# Editing a nanobody against an Amoebophrya dynein light chain

The starting design is a 124-residue nanobody whose three CDR loops sit across a strand and a neighbouring helix of the target, a dynein light chain from an unclassified Amoebophrya. Every structure and outcome here is computed, not measured at the bench.

Target sequence: MTDPEKKYLKAVIKNQEMPVNMIEDILDTSVKIMQECRTERDIADRLKKHVDAAYTPSWNVIVGKTFGSYITHETKRYVQFNIAHMSFLVWKCG

Starting design: QVQLQESGGGLVQAGDSLRLSCAASGRTFDLNLMGWFRQAPGKEREFVAGILLSVGLTHYADFVKGRFTISRDNVKNTVYLQMNSLKPEDTAVYYCAAEDSVFRFSDRRYYDYWGQGTQVTVSS

Here is the predicted structure of the unmutated complex.
Amino acid sequence: MTDPEKKYLKAVIKNQEMPVNMIEDILDTSVKIMQECRTERDIADRLKKHVDAAYTPSWNVIVGKTFGSYITHETKRYVQFNIAHMSFLVWKCG
Amino acid sequence: QVQLQESGGGLVQAGDSLRLSCAASGRTFDLNLMGWFRQAPGKEREFVAGILLSVGLTHYADFVKGRFTISRDNVKNTVYLQMNSLKPEDTAVYYCAAEDSVFRFSDRRYYDYWGQGTQVTVSS
């Protein structure tokens, strides 16, 4: 893989309780989704579908510039990160 | 623009320990991941260890088997590789690497900045 998408997007993990390989998958997938989708709702929908399929349901995803959250998550199934100006919260509960 | 400078390499005996340092300078505020790779003669550069600077999450190659530890200075953009129980197989040039965008710990193609390397030689 070349680096063109890497140059345009900065990804920062803000908080996590999640295996490294899963974090990497979620970040890589989120970058690709952001290049294809225009709205936060569409980004969240596509990312949820990915994690539900890859890691068994039921996952929850919030995508937006600014939001507060207070959630309960399963062990090792939580990550909060930013890609550029967009904030992501991804977790599994249930 | 980031510059990485490794130090701490040298010649040691099997079973010895060695501590490598990597200092980052320049536009370091954007750095996301720092790590170590190594390259033995005739081989490809391979991942050793990495650390996410935002949260301190670490990841190691399987061959490390608990012998090496990556750590960081809490205040500065400096990372260390503590190498214990060194073996002749660990002989290589060790490179510090960093990236400031989207990361993969073990994929050298995701690292944008590289040091010049420091030689570690482990004699039997």
């Amino acid at each position: 893989m070349t680096d063109p998408e890497k140059k345009y997007l900065k990804a920062v993990i803000k908080n996590q309780e999640m295996p490294v390989n899963m974090i990497e998958d979620i970040l890589d997938t989120s970058v690709k989704i952001m290049q294809e989708c225009r709205t936060e709702r569409d980004i969240a929908d596509r990312l949820k579908k990915h994690v539900d399929a890859a890691y068994t349901p039921s996952w929850n995803v919030i995508v937006g510039k600014t939001f507060g959250s207070y959630i309960t998550h399963e062990t090792k199934r939580y990550v909060q990160f930013n890609i550029a100006h967009m904030s992501f919260l991804v977790w599994k509960c249930g | 623009q980031v510059q990485l400078q490794e130090s701490g390499g040298g010649l040691v005996q099997a079973g010895d320990s060695l501590r490598l340092s990597c200092a980052a300078s320049g536009r370091t505020f954007d750095l996301n991941l720092m790590g170590w790779f190594r390259q033995a003669p005739g081989k490809e550069r391979e991942f050793v260890a990495g650390i996410l600077l935002s949260v301190g999450l670490t990841h190691y190659a399987d061959f490390v088997k608990g012998r090496f530890t990556i750590s960081r200075d809490n205040v500065k953009n400096t990372v260390y590789l503590q190498m214990n129980s060194l073996k002749p197989e660990d002989t290589a040039v060790y490179y510090c690497a960093a990236e400031d965008s989207v990361f993969r710990f073990s994929d050298r193609r995701y690292y944008d900045y590289w040091g010049q390397g420091t030689q570690v030689t482990v004699s039997s």

Numbering runs sequentially along each chain, without an antibody scheme. In CDR1, Asp30 forms a salt bridge with target Lys10. CDR2 follows the target's strand from Ile13 to Gln16 and reaches its Val20. In CDR3, Phe103 rests on target Ile13, Glu24 and Leu27, Arg104 pairs with target Asp28, and Asp112 pairs with target Lys6.

## Round 1: asparagine in place of Arg109

Asparagine in place of Arg109 registers as possibly neutral for predicted affinity. The CDR3 arginine only grazes target Met1 and Asp3, and asparagine still grazes Met1, so there seems little to lose. The starting sequence remains the working design.

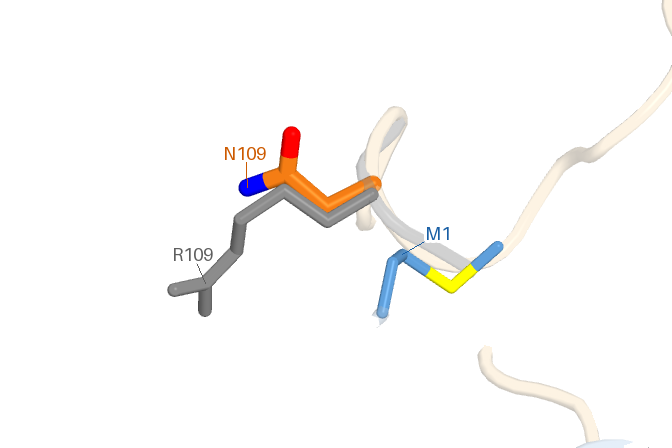
Asparagine (orange) in place of Arg109 (gray), with target Met1 (blue). Each close-up shows one of several predicted models, with close polar atoms joined by dashes; some don't hold up in repeat predictions, and the text doesn't count them.

## Round 2: tyrosine in place of Glu99

Tyrosine in place of Glu99 improves predicted target engagement and enters the working design. Either residue merely brushes target Lys6, so the benefit may be indirect. Further along CDR3, Ser101 and Val102 gain hydrogen bonds to the backbone of target Ala11, and Ser101 settles against target Lys10, although Phe103 leaves target Ile13.

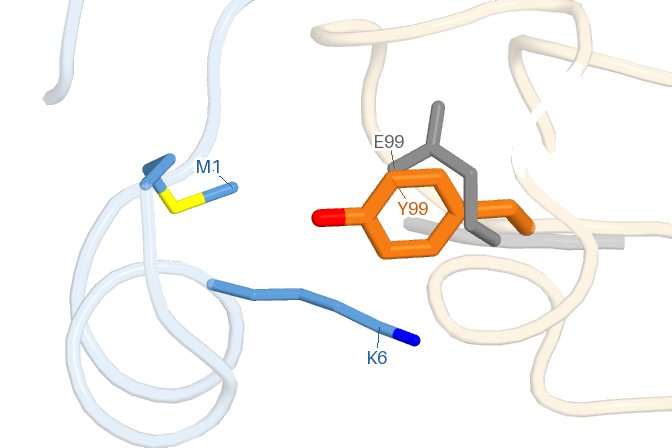
Tyrosine in place of Glu99, with target Met1 and Lys6.

## Round 3: threonine in place of Val55

Modelling suggests that with threonine in place of Val55 the binder retains about the same affinity, and the edit is not kept. This CDR2 position moves from target Ile13 and Lys14 to Asn15 and Gln16, hydrogen-bonding to the latter. Binder Asn32 meanwhile loses its bond to target Ala11, so the changes may cancel.

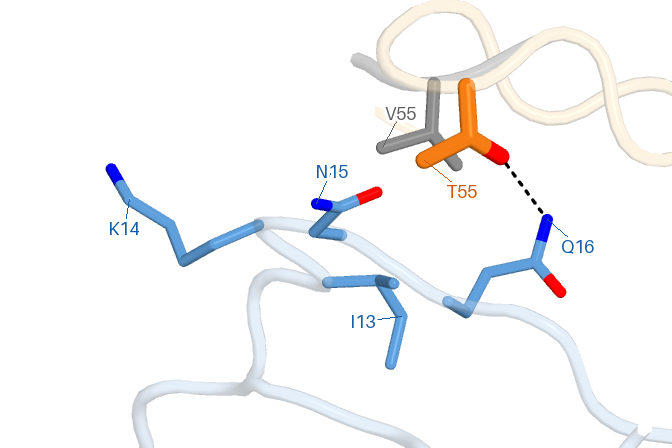
Threonine in place of Val55, with target Ile13 through Gln16.

## Round 4: tryptophan in place of Asp112

Tryptophan in place of Asp112 is flagged for a possible loss of predicted affinity and is dropped. In the working design this CDR3 aspartate has no stable partner, whereas tryptophan lies against target Thr2 and Asp3. Contacts shift both ways elsewhere, and the losses, including binder His59 on target Val20, may outweigh the gains.

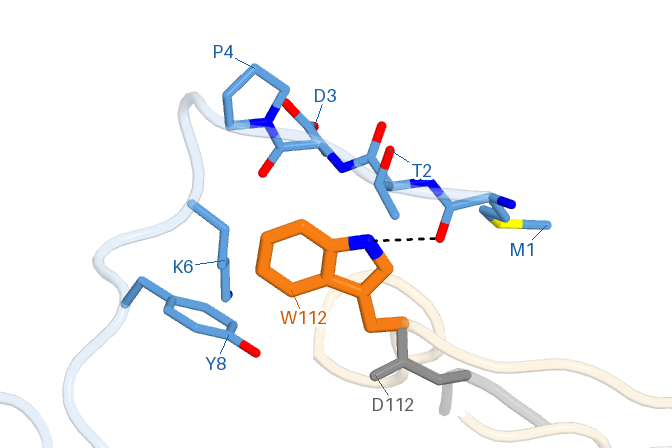
Tryptophan in place of Asp112, with target Thr2, Asp3 and Lys6.

## Round 5: threonine in place of Val102

Threonine in place of Val102 reduces predicted engagement, so valine stays. The backbone pairing between CDR3 and target Ala11 survives, but valine's packing there gives way to another hydrogen bond, and binder Asn32 loses its own bond to that alanine. The side chains are similar in shape, which suggests that nonpolar surface serves better this close to the backbone.

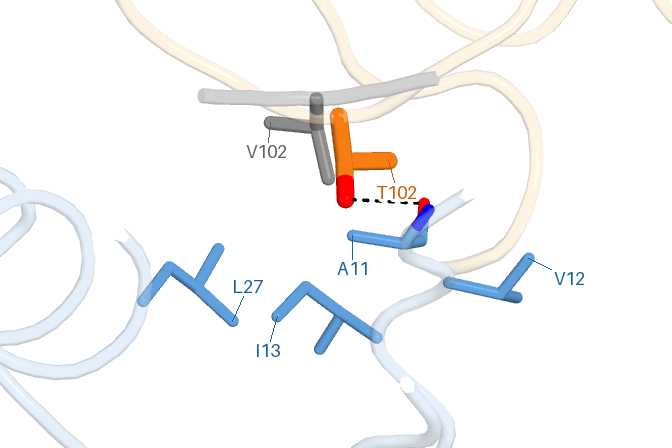
Threonine in place of Val102, with target Ala11, Val12, Ile13 and Leu27.

## Round 6: alanine in place of Val102, valine in place of Tyr110

With alanine in place of Val102 and valine in place of Tyr110, modelling suggests that the binder loses affinity, and neither is kept. Alanine holds the backbone bond to target Ala11 but loses the packing, while Val110 gives up tyrosine's contact with target Lys6. Both edits remove surface from CDR3, and their effects cannot be separated.

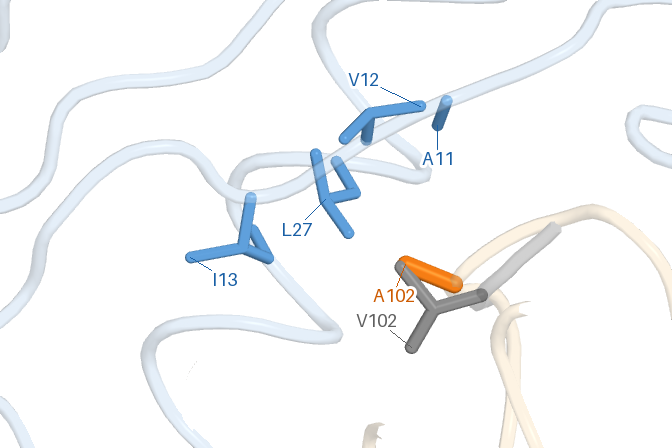
Alanine in place of Val102, with target Ala11, Val12, Ile13 and Leu27.

## Round 7: asparagine in place of Arg104

Asparagine in place of Arg104 signals a large loss of predicted affinity and is discarded. The CDR3 arginine forms salt bridges with Glu24 and Asp28 on the target's helix, while the short, neutral asparagine scarcely reaches Glu24. Losing hold of this acidic patch is the likely cost, and binder Asp30 also loses its salt bridge to target Lys10.

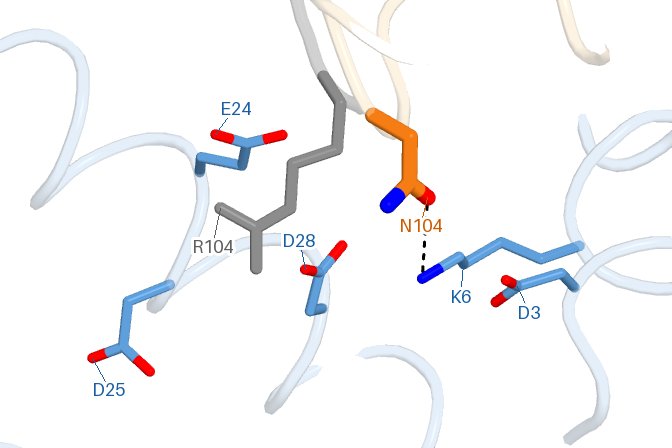
Asparagine in place of Arg104, with target Glu24, Asp25 and Asp28.

## Round 8: alanine in place of Tyr111

Alanine in place of Tyr111 sharply reduces predicted engagement, so tyrosine stays. Neither residue has a lasting target contact to explain this. Binder Asn32 and Val55 lose contacts with target Ala11 and Lys14, respectively, hinting that the ring may support the binding loops from within.

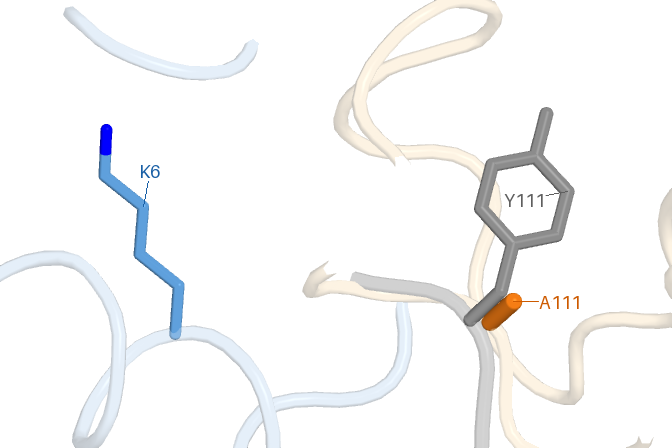
Alanine in place of Tyr111, with target Lys6.

## Round 9: glutamine in place of Asn32, histidine in place of Arg104

With glutamine in place of Asn32 and histidine in place of Arg104, modelling suggests that the binder gains affinity, and both join the working design. In CDR1, Gln32 trades a hydrogen bond to the backbone of target Ala11 for packing against target Val12.

His104 gives up arginine's salt bridges but lies against target Glu24 and Asp28 and hydrogen-bonds to the latter. The acidic patch apparently can do without salt bridges if it stays engaged, though neither edit can be credited alone.

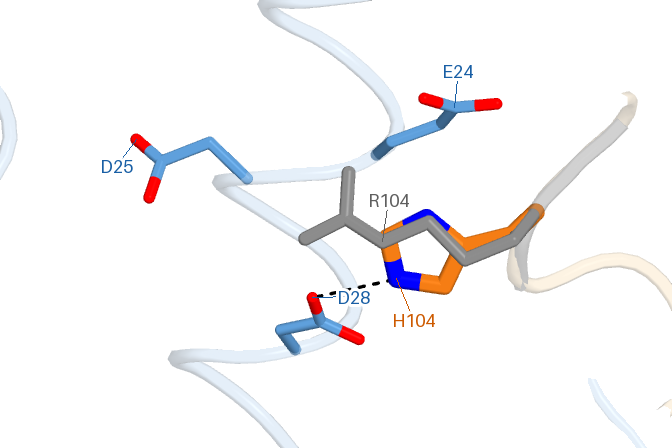
Histidine in place of Arg104, with target Glu24, Asp25 and Asp28.

## Round 10: aspartate in place of Phe103

Aspartate in place of Phe103 is flagged for a steep fall in predicted affinity and is dropped. The CDR3 ring sits among target Lys6, Ala11, Leu27 and Val31, and with aspartate the binder cannot be placed reliably. Burying a carboxylate on this largely hydrophobic surface is probably too costly.

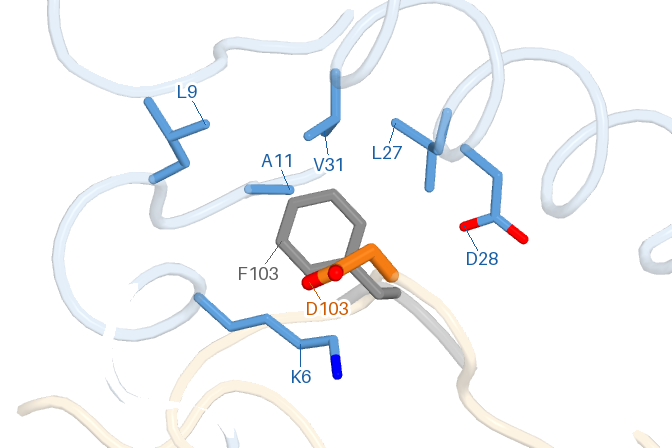
Aspartate in place of Phe103, with target Lys6, Ala11, Leu27 and Val31.

## Round 11: tryptophan in place of Ser101

Tryptophan in place of Ser101 greatly weakens predicted engagement, so serine stays. The small CDR3 residue hydrogen-bonds to the backbone of target Leu9 and Ala11. Tryptophan loses those bonds and spreads along target Lys6 through Lys10, while binder Phe103 shifts from target Lys6 and Ala11 toward Ile13, Ile23 and Glu24. The bulk seems to push the loop out of position.

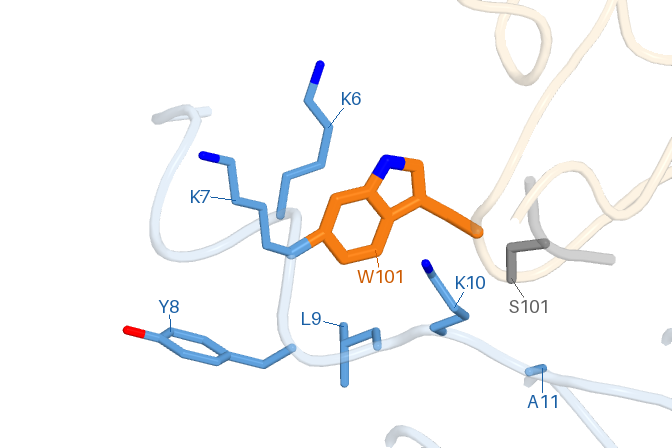
Tryptophan in place of Ser101, with target Lys6 through Ala11.

## Round 12: leucine in place of Phe103

Modelling suggests that with leucine in place of Phe103 the binder loses much of its affinity, and the edit is discarded. Leucine only skims target Leu27 and Val31 and lacks the ring's contacts with target Lys6 and Ala11. Even a new salt bridge from binder Asp100 to target Lys10 does not compensate. This site appears to need the ring's size and shape as well as its hydrophobicity.

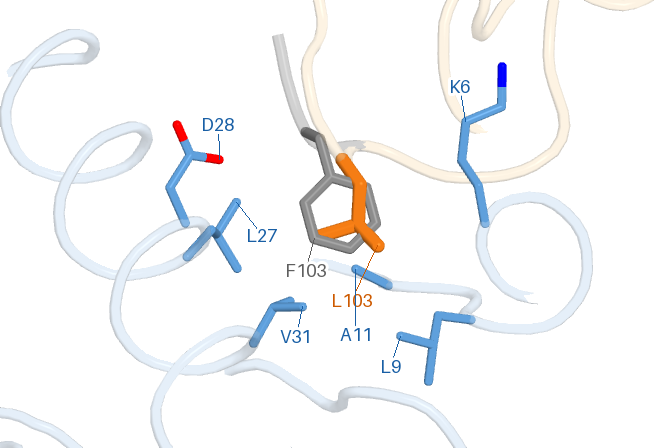
Leucine in place of Phe103, with target Lys6, Ala11, Leu27 and Val31.

## Round 13: serine in place of Leu57

Serine in place of Leu57 signals a large drop in predicted affinity and is not kept. The CDR2 leucine rests on target Gln16 and Val20, and with serine no dependable binding arrangement emerges. A small polar group presumably cannot replace that packing.

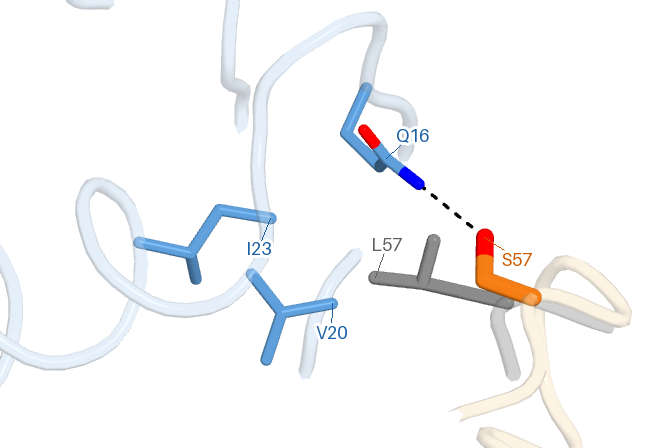
Serine in place of Leu57, with target Gln16, Val20 and Ile23.

## Round 14: aspartate in place of Tyr110

Aspartate in place of Tyr110 leaves predicted engagement comparable, and the working design stands. Tyrosine leans on target Lys6 and hydrogen-bonds to it, whereas aspartate just brushes target Met1. The tyrosine's contacts therefore look dispensable in this design.

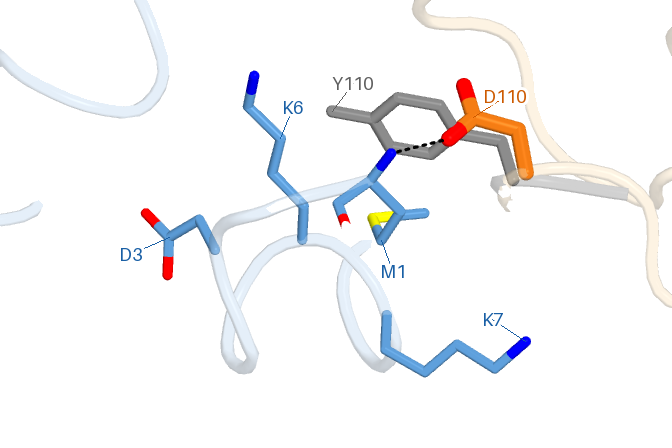
Aspartate in place of Tyr110, with target Met1, Asp3, Lys6 and Lys7.

## Round 15: tyrosine in place of Leu57

With tyrosine in place of Leu57, modelling suggests a large loss of affinity, so leucine stays. Its packing against target Gln16 and Val20 again gives way to an uncertain placement of the binder. Since a smaller and a larger residue both fail, and both carry a hydroxyl, the site may need a medium-sized nonpolar side chain.

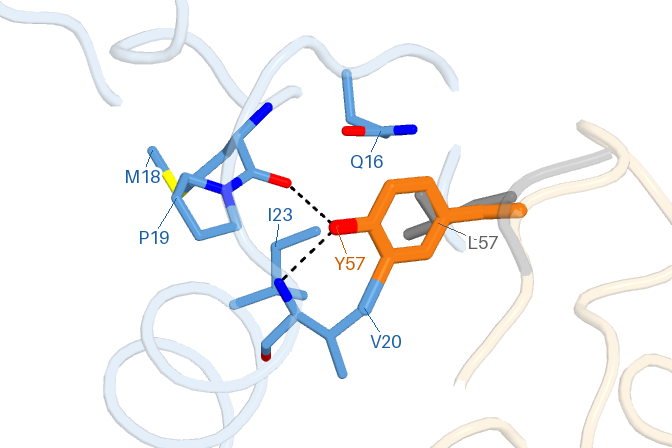
Tyrosine in place of Leu57, with target Gln16, Pro19, Val20 and Ile23.

## Round 16: tyrosine in place of Val102

Tyrosine in place of Val102 is flagged for a possible gain in predicted affinity and enters the working design. Valine contacts only the target's strand, at Ala11, Val12 and Ile13. Tyrosine keeps the Ala11 backbone bond and Ile13 contact while reaching the target's helix, where it meets Leu27 and hydrogen-bonds to Glu24. Binder His104 also gains a bond to that glutamate.

Bridging strand and helix plausibly explains the gain. Unlike threonine, tyrosine offers a broad nonpolar surface and carries its hydroxyl far enough out to find the acid.

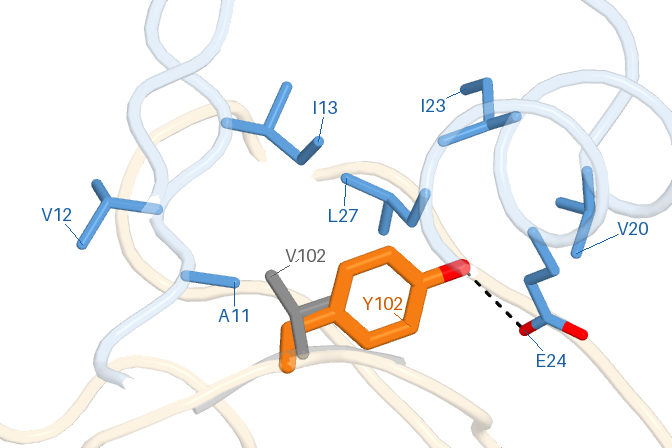
Tyrosine in place of Val102, with target Ala11, Ile13, Glu24 and Leu27.

## Round 17: asparagine in place of Arg109

Asparagine in place of Arg109, now in a changed background, leaves predicted engagement about level and is not kept. Arginine's backbone hydrogen bond to target Lys7 gives way to glancing contacts with target Thr2 and Lys7, so that bond seems to contribute little.

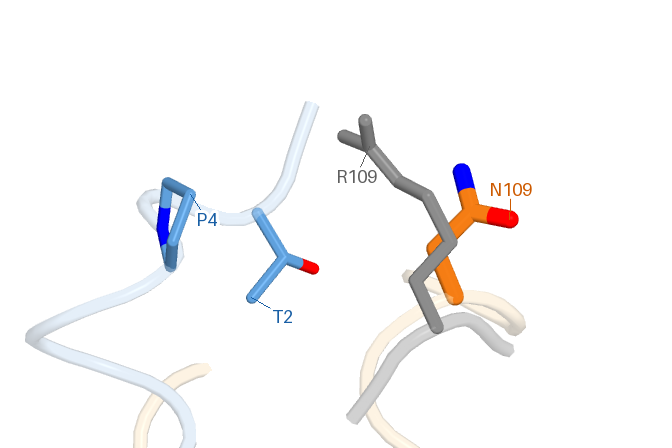
Asparagine in place of Arg109, with target Thr2 and Pro4.

## The design with Gln32, Tyr99, Tyr102 and His104

The best design carries glutamine in place of Asn32, tyrosine in place of both Glu99 and Val102, and histidine in place of Arg104. It is predicted to bind far better than the start, with a confidently modelled interface.

Final design: QVQLQESGGGLVQAGDSLRLSCAASGRTFDLQLMGWFRQAPGKEREFVAGILLSVGLTHYADFVKGRFTISRDNVKNTVYLQMNSLKPEDTAVYYCAAYDSYFHFSDRRYYDYWGQGTQVTVSS

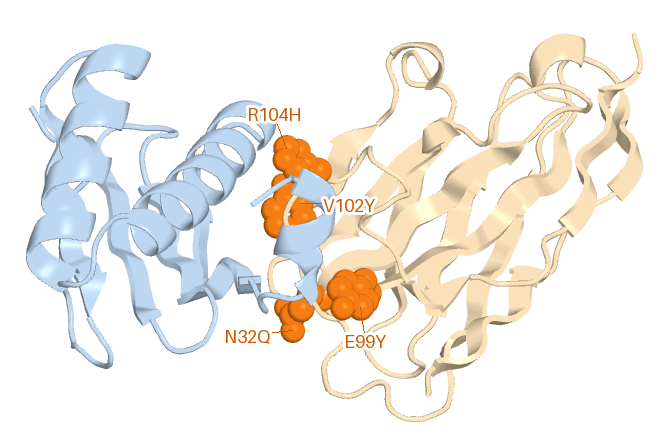
The final complex, with the target pale blue, the binder pale orange and the changed side chains as orange spheres.

## What this target wants from a binder

The predictions favor a CDR3 that pairs with the backbone of target Ala11 and reaches across to the helix. On the binder, that means a small hydrogen-bonding serine at 101, a tyrosine at 102 spanning target Ile13 and Glu24, and a phenylalanine at 103 against target Leu27 and Val31. Binder position 104 should engage target Glu24 and Asp28, as arginine does, or histidine, tested only alongside Gln32. In CDR2, they favor leucine at 57 against target Gln16 and Val20. Binder Tyr99 and Tyr111 also appear to help, perhaps indirectly.

The edits tried alone at binder positions 55, 109 and 110 make little predicted difference. The predictions argue against tryptophan at 101 or 112, threonine at 102, leucine or aspartate at 103, asparagine at 104, alanine at 111, and serine or tyrosine at 57.